Target sequence: MTTVRAQTQLELLDDGHPRPRPVPTTFTYRSDDPYAVRVTFGERVGTQVEWTFARELLIEGLRRSSGTGDVTVHRAEAPPGQEGPTSVRITLSSPQGRAILAMRPIDLEIFLEQTRAVVVYGSEHLHMRIPWERLTEELWWHPNPHR

Starting binder sequence: SDEEAAEEVYEILLGYSRLFIAGIITESEFKELMMDAIRDFYEEIGADGYVDFDEVEEELDAFTEKLQ

Predicted starting complex, target first:
């Protein structure tokens, strides 16, 4: 099992402030969970928020808009009347609210290329492993599922 | 899809684990059922030629100890 990890800062948009706020963010990819990218927002244990994205969602989001439901990813131009670089925008939706986070396309490109060096696109099935930890956690929390 | 097959085998393995914890099946029966389901999963997704099943059996042994 090989882990790819990238630490970066995303910008939180549309939170009622005129300036974007930096959010420390960690992207994690594991070769034994080859379809998924874990993204941890925030710098402190206990206050961090973790989301799991399909790797394919991020790949498609670099090129065009992708995603349904709780998560969308797309390239965005600078706002009208402003000059600036293209960004990748990640929109997260939950019952608690909605957040828009922006990142540099190059940062996502580098991370995804590192993941491709570990698991080539289309070969994910060859890296799938039995999720022993997931089984253990489920049995610990829900030993009797009949409800 | 491979992801659907993974979720299906996860539910099967979870079910066998609950039968074992409940004492309905023996450890020997549990391990046999688990390995059969795991082999079938890897065959279904076309990955069985790339999996070391002796290693998987060692992982199953460690997992089984955690349930006891």
């Amino acid at each position: 099992m090989t882990t790819v990890r990238a630490q970066t800062q995303l910008e939180l948009l549309d939170d009622g402030h005129p300036r974007p706020r930096p959010v420390p963010t960690t992207f994690t990819y594991r070769s034994d969970d080859p379809y998924a990218v874990r993204v941890t927002f925030g710098e402190r244990v206990g206050t961090q928020v973790e989301w799991t994205f399909a790797r394919e969602l991020l790949i498609e989001g670099l090129r065009r808009s992708s995603g349904t439901g709780d998560v969308t990813v797309h390239r965005a131009e600078a706002p009208p009347g402003q000059e600036g670089p293209t960004s990748v925008r990640i929109t997260l939706s939950s019952p608690q609210g909605r957040a828009i986070l922006a990142m540099r396309p190059i940062d996502l490109e580098i991370f995804l290329e590192q993941t491709r060096a570990v698991v080539v696109y289309g070969s994910e099935h060859l890296h799938m492993r039995i999720p022993w930890e997931r089984l253990t956690e489920e049995l610990w929390w829900h030993p009797n599922p009949h409800r | 899809s491979d992801e659907e097959a993974a979720e299906e085998v996860y539910e099967i393995l979870l079910g066998y684990s609950r039968l074992f914890i409940a004492g309905i099946i023996t450890e020997s029966e549990f391990k046999e059922l688990m390995m059969d389901a795991i082999r079938d999963f890897y065959e279904e997704i076309g990955a069985d030629g790339y999996v070391d099943f002796d290693e998987v059996e060692e992982e199953l042994d460690a997992f089984t100890e955690k349930l006891q």

The target is a *Streptomyces* SsgA family sporulation and cell division regulator, and the binder is a 68-residue, three-helix minibinder. The site runs along the target's His125 to Leu139 segment, where Met128, Ile130, Trp132, Leu135 and Leu139 offer nonpolar surface beside the charged Arg134 and Glu138. It also includes a patch around target Tyr35. All structures are models, and all effects on binding are computed from them rather than measured. Mutations always refer to the binder, and residues numbered above 68 belong to the target.

E3M/Y42F is predicted to boost binding relative to the starting binder. On helix 1, Glu3 reaches only target Tyr35, whereas the flexible, nonpolar Met3 also meets target Ala36 and Ala54. On helix 2, Phe42 gives up the tyrosine's hydrogen bond to the Met128 backbone and lies against Met128 and Ile130. Better nonpolar burial may explain the gain, though the two mutations cannot be separated. This mutant becomes the working design.

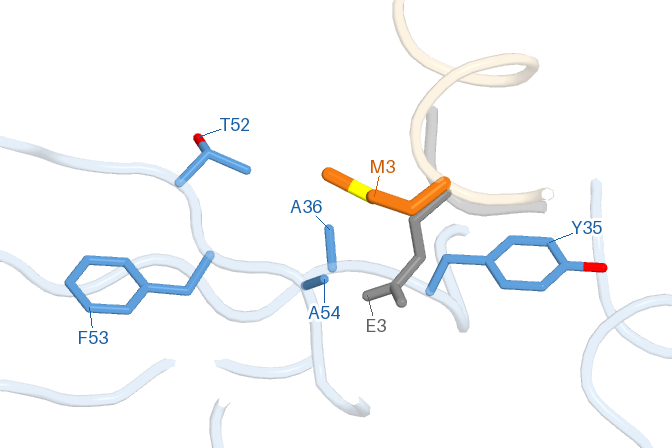
E3M near target Tyr35, Ala36 and Ala54, with the old binder overlaid on the new pose (old side chain gray, new orange, target residues blue). In every panel, a dashed line is a polar contact in that particular model; some don't hold up in repeat predictions, and the text doesn't count them.

I45A/V56I is predicted to diminish binding. Ile45, on helix 2, covers His125 and Met128, and alanine is too short to hold either contact. Ile56, on helix 3, only grazes Ile130 and Trp132, which probably offers little compensation. The working design is unchanged.

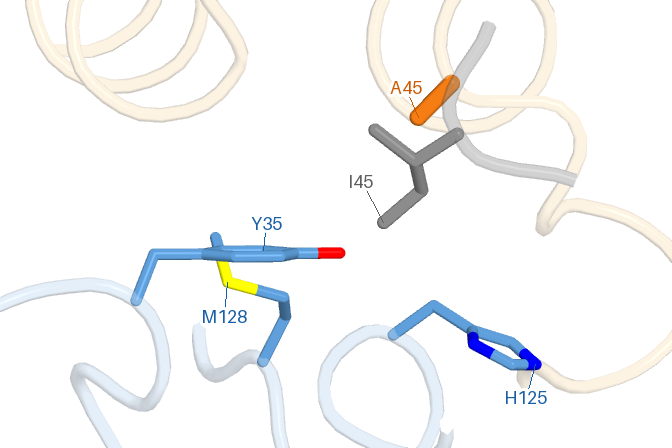
I45A beside target His125 and Met128.

Predicted binding is weaker for D2I/E59P, which is set aside. Ile2 touches target Tyr35 and His125 but cannot reproduce the hydrogen bond from Asp2 to that tyrosine, and binder Met3 slips off target Ala36 and Ala54. Pro59 stays against Trp132 without the glutamate's hydrogen bond, and proline may also distort helix 3.

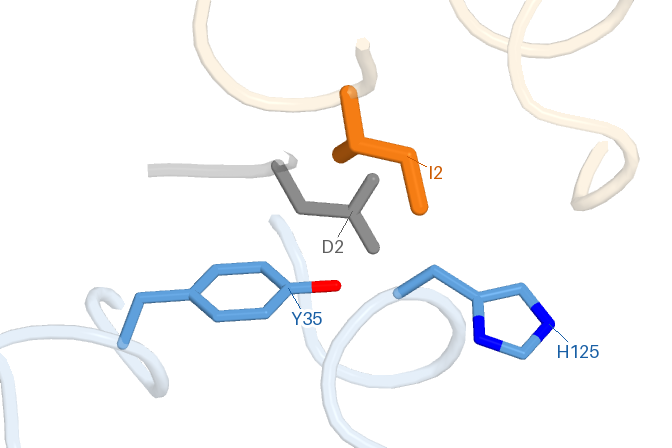
D2I beside target Tyr35 and His125.

E7K/E11S/A47K is predicted to be deleterious and is not kept. Reversing the charge at position 7 removes a salt bridge to Arg134, a plausible cost. Position 11 has no persistent contact as either residue, and Lys47 touches His125 as the loop alanine does. Elsewhere, binder Tyr10 gains a hydrogen bond to Glu138, while binder Arg18 loses its salt bridge to it.

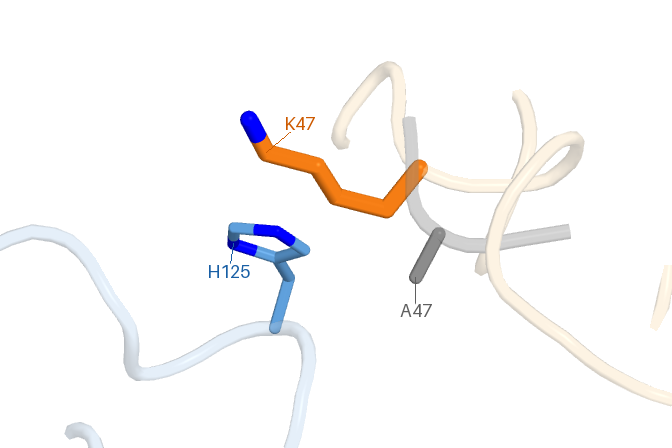
A47K next to target His125.

L13Q/F42K/E59P is predicted to diminish binding sharply and is discarded. No reliable bound arrangement emerges, so only the original contacts can guide an explanation. Leu13 rests against Leu135, and Phe42 against Met128 and Ile130. Polar or charged replacements would suit those surfaces poorly, and Pro59 again removes the group that hydrogen bonds to Trp132.

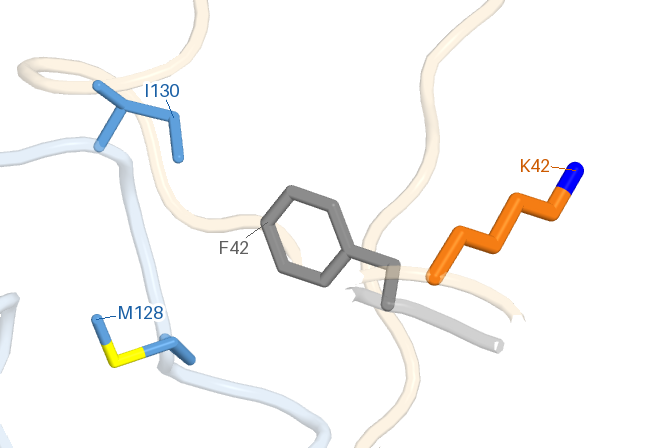
F42K near target Met128 and Ile130, with the mutant overlaid on the earlier design's pose.

Predicted binding is much weaker for E11L/S17E/I45Q, which is also dropped. Its placement on the target is uncertain. Glu17 would bring a charge to the spot where the small Ser17 meets Leu139, and Gln45 would put a polar amide where isoleucine covers His125 and Met128. These seem likelier causes than the mutation at position 11, which lies clear of the target.

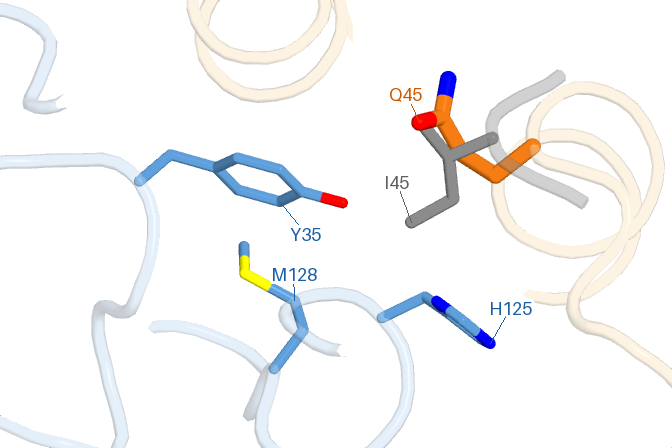
I45Q with target His125 and Met128.

D2H/L14A/M34Y is predicted to be strongly deleterious, leaving the working design in place. The model cannot position this mutant with confidence. Leu14 spans Leu135, Glu138 and Leu139, so alanine would probably leave a gap. Asp2, the partner of target Tyr35, is replaced at the same time, and a bulky tyrosine may crowd Trp132 where Met34 fits.

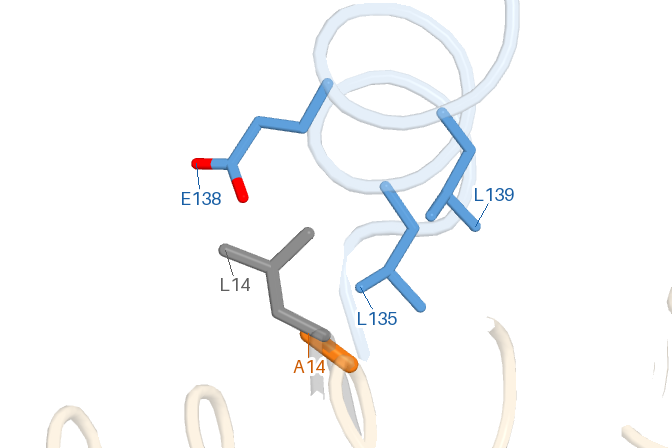
L14A opposite target Leu135, Glu138 and Leu139.

M3Q/Y10E/L13Y is predicted to diminish binding and is not retained. The binder adopts a different pose, in which Gln3 has no lasting contact. Glu10 leaves the tyrosine's place along Pro131, Arg134 and Leu135 and hydrogen bonds to Trp132 and the Ile130 backbone. Tyr13 moves from the leucine's partner, Leu135, to Met128, Ile130 and the His125 backbone. The new contacts apparently do not replace the original fit of helix 1.

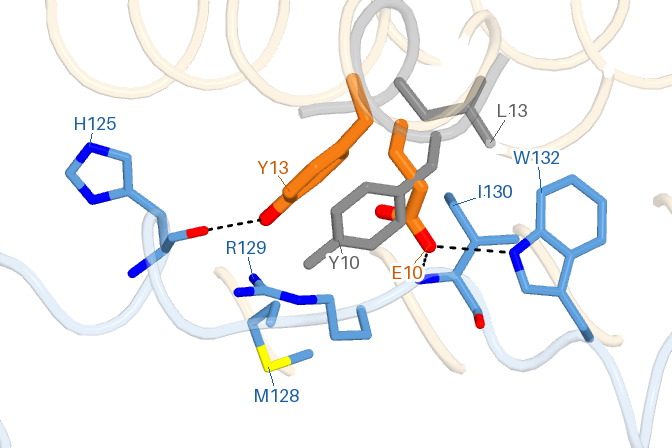
Y10E and L13Y among target His125, Met128, Arg129, Ile130 and Trp132, with the old binder overlaid on the new pose.

For M3E/Y10F/Y16L, predicted binding is weaker, and the working design stands. Glu3 again reaches only target Tyr35. Phe10 keeps the ring contacts with Pro131, Arg134 and Leu135 but lacks the hydroxyl that bonds to the Arg134 backbone. The salt bridge from binder Arg18 to Glu138 also disappears. Position 16 stays off the interface, which points to positions 3 and 10 as the likelier causes.

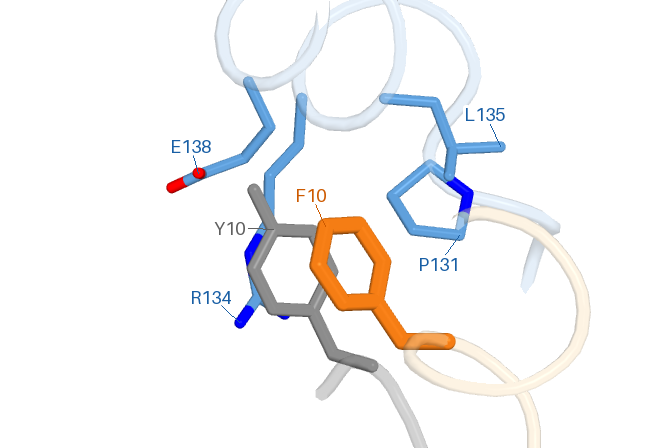
Y10F beside target Pro131, Arg134, Leu135 and Glu138.

Y10E/I38M/F41W is predicted to be deleterious and is passed over. Glu10 forms a salt bridge with Arg134, but binder Glu7 loses its own, and the tyrosine's Pro131 contact and backbone hydrogen bond are gone. On helix 2, Met38 keeps the isoleucine's contacts with Ile130 and Trp132, while Trp41 adds Ile130 to the phenylalanine's Met128 contact. A charge pair thus seems a poor substitute for Tyr10.

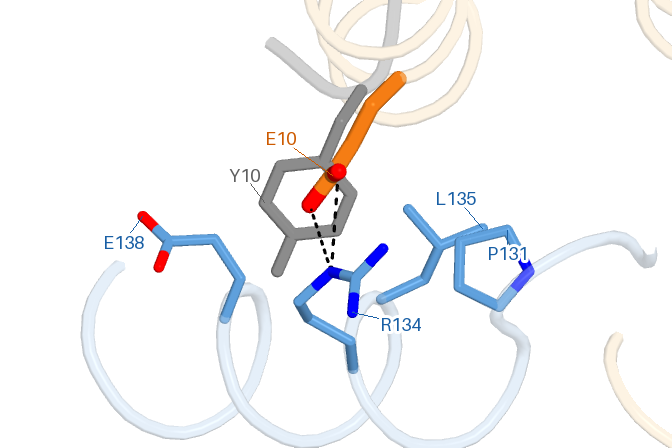
Y10E facing target Pro131, Arg134 and Leu135.

E7H/I45W is predicted to diminish binding greatly and is discarded. His7 loses the salt bridge to Arg134. Trp45 meets target Tyr35 instead of His125 and Met128, while the hydrogen bond from binder Asp2 to that tyrosine and the contact between binder Ala47 and His125 both vanish. Tryptophan may be too large for the space that isoleucine fills.

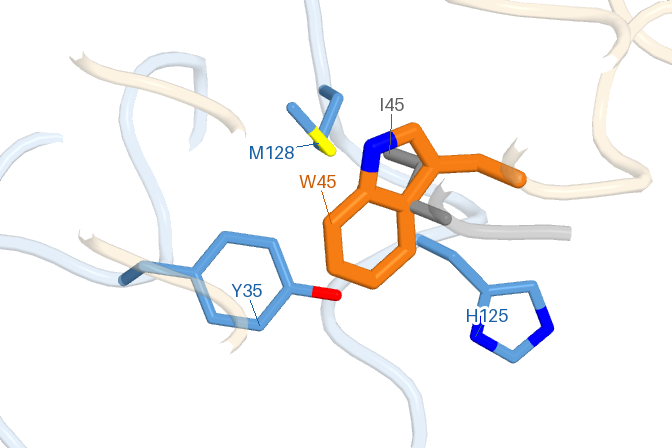
I45W among target Tyr35, His125 and Met128.

Predicted binding is far weaker for M3I/R18L/A47L, so it is not adopted. Ile3 touches the same target residues as methionine. Leu18 trades the Glu138 salt bridge and backbone hydrogen bonds at His142 and Pro143 for contact with Leu139 and His142, and Leu47 extends to Met128. Meanwhile binder Asp2 leaves target Tyr35 and binder Ile45 leaves Met128, perhaps through crowding. With contacts also gained by binder Glu7 and Tyr10, the size of the loss is hard to explain.

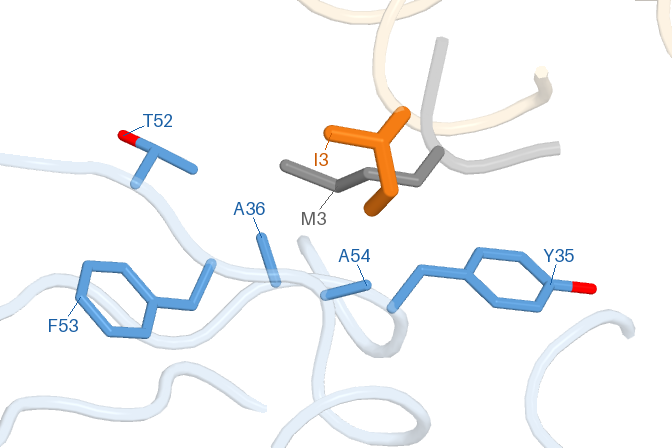
M3I against target Tyr35, Ala36 and Ala54.

Y10F/A47V is predicted to diminish binding and is set aside. Val47 touches His125 as alanine does. Phe10 again keeps its ring contacts without the hydrogen bond to the Arg134 backbone, and binder Arg18 again parts from Glu138. The repetition suggests that the tyrosine hydroxyl is useful, although valine may also contribute.

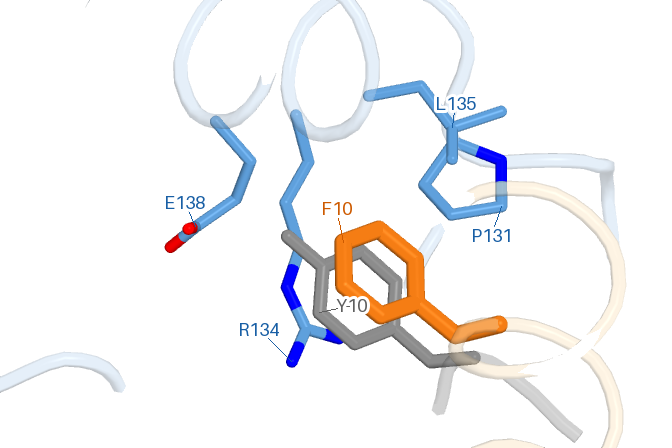
Y10F near target Pro131, Arg134, Leu135 and Glu138.

M3E/Y10F/I38A gives weaker predicted binding and is not kept. Glu3 loses target Ala36 and Ala54, and the shortened Ala38 keeps Ile130 but no longer reaches Trp132. Phe10 shifts from Pro131 toward Glu138, with the same polar contacts missing as before. Any of these losses could account for the result.

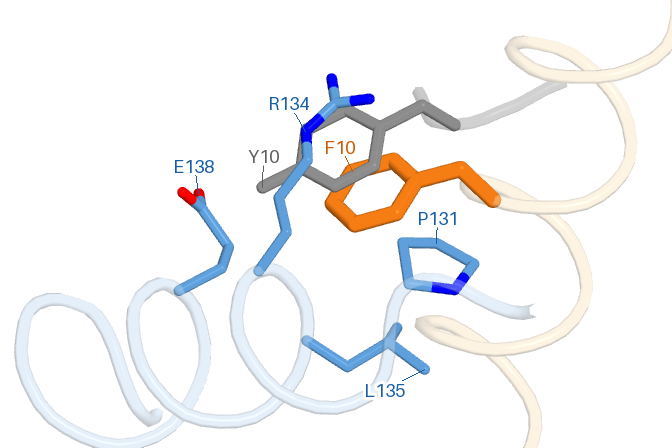
Y10F alongside target Pro131, Arg134, Leu135 and Glu138.

E11L/A22Q/L60V is predicted to be neutral, and the working design stays. Positions 11 and 22 have no persistent contacts before or after. On helix 3, the smaller Val60 still reaches Trp132, and binder Tyr10 loses its Pro131 contact at little apparent cost. The tolerance of Leu11 supports the view that S17E or I45Q drives the earlier loss in E11L/S17E/I45Q.

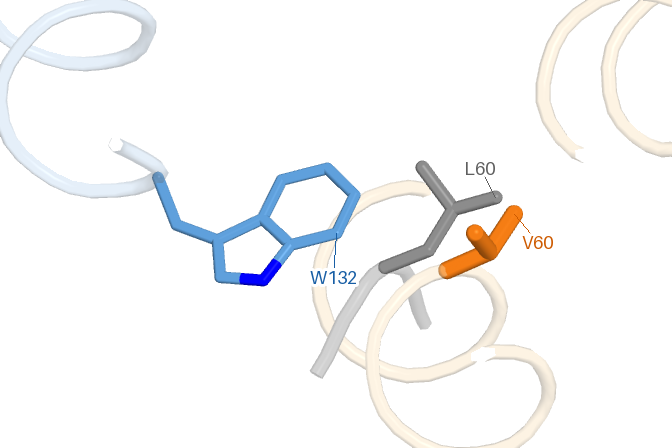
L60V against target Trp132.

A22R/E43K/D48E is predicted to be beneficial. Ala22, at the end of helix 1, has no regular target partner, but the long arginine reaches Asn144 and His146 near the target's C-terminus. Positions 43 and 48 remain off the interface. The added reach is the most visible explanation, though a less negative overall charge could also help. All three mutations enter the working design.

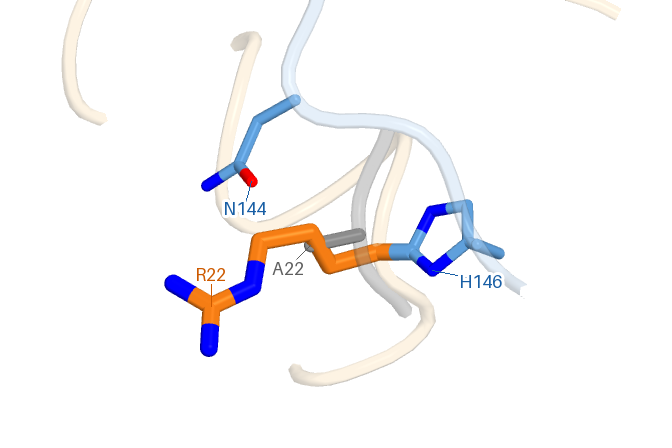
A22R near target Asn144 and His146.

G23K/E59W/K66E is predicted to be strongly deleterious and is dropped. The model finds no dependable binding mode. In the working design, Glu59 forms a salt bridge with Arg129 and a hydrogen bond with Trp132, and tryptophan can accept neither interaction. Lys66 only brushes Thr136. Gly23 has no regular contact, but replacing a loop glycine could strain the binder's fold.

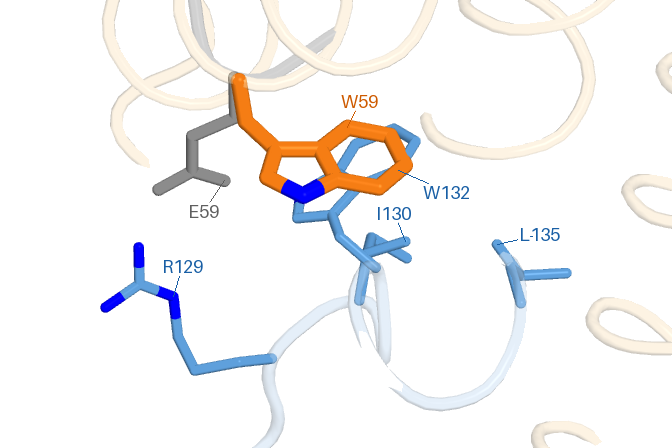
E59W near target Arg129 and Trp132, with the mutant overlaid on the earlier design's pose.

D2N/A6S/R18E is predicted to boost binding. Asn2 preserves the hydrogen bond and contact with target Tyr35, and Ser6, like alanine, only skims Met128. Glu18 gives up the Glu138 salt bridge and just grazes Leu139, so that bridge appears dispensable and is a doubtful cause of earlier losses. Elsewhere, binder Met3 gains target Thr52, binder Tyr10 hydrogen bonds to the Arg134 backbone, and binder Tyr50 meets His125. The benefit may come from this resettling, with no single mutation clearly responsible. The mutant becomes the working design.

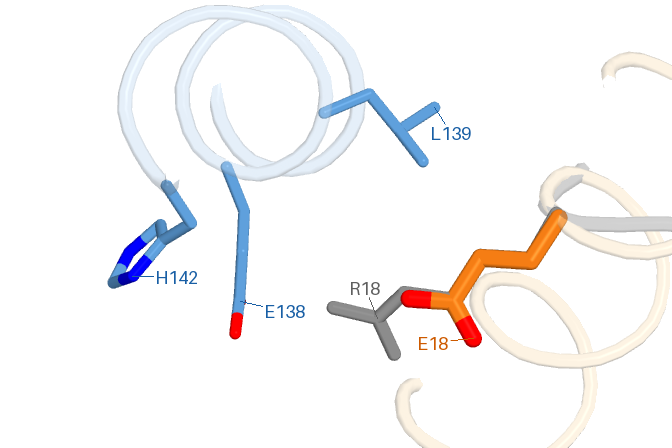
R18E beside target Glu138, Leu139 and His142.

The best design overall carries D2N/E3M/A6S/R18E/A22R/Y42F/E43K/D48E. Its predicted binding is far stronger than that of the starting binder, and its interface is modelled with confidence.

Final binder sequence: SNMEASEEVYEILLGYSELFIRGIITESEFKELMMDAIRDFFKEIGAEGYVDFDEVEEELDAFTEKLQ

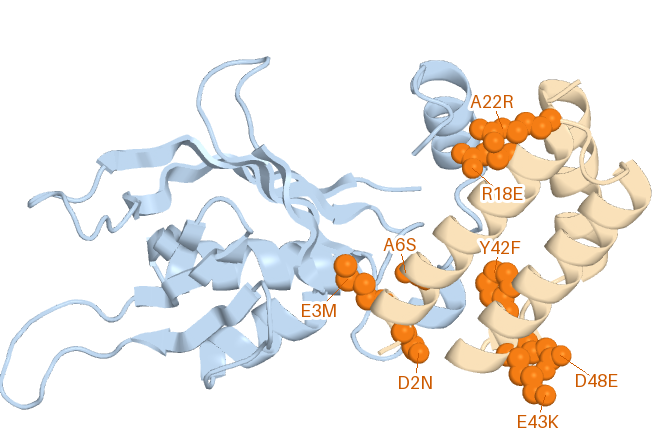
The final complex, with the target pale blue, the binder pale orange and side chains that differ from the start as orange spheres.

For this target, the predictions favor a nonpolar binder face of well-fitted side chains. Leu13, Leu14, Ile21 and the small Ser17 cover Leu135 and Leu139. Ile38, Phe41, Phe42 and Ile45 cover the stretch from His125 to Ile130, and Met34, Ile38, Leu60 and Phe63 surround Trp132, with valine tolerated at 60. Methionine at position 3 suits the target patch of Tyr35, Ala36, Thr52, Phe53 and Ala54.

The favored polar anchors are Asn or Asp at position 2 for target Tyr35, tyrosine at 10 for the Arg134 backbone and Glu138, and glutamate at 59 for Trp132. Glu7 and Arg22 also accompany better predictions, although neither keeps a clear contact in the final model, and position 18 need not be positive.

Since mutations are only tested in combination, the cautions are inferences. The predictions disfavor shrinking positions 14, 38 or 45, enlarging 45 or 47, placing polar or charged groups against the nonpolar surface at 13, 17, 42 or 45, and removing the hydrogen-bonding groups at 2, 10 or 59.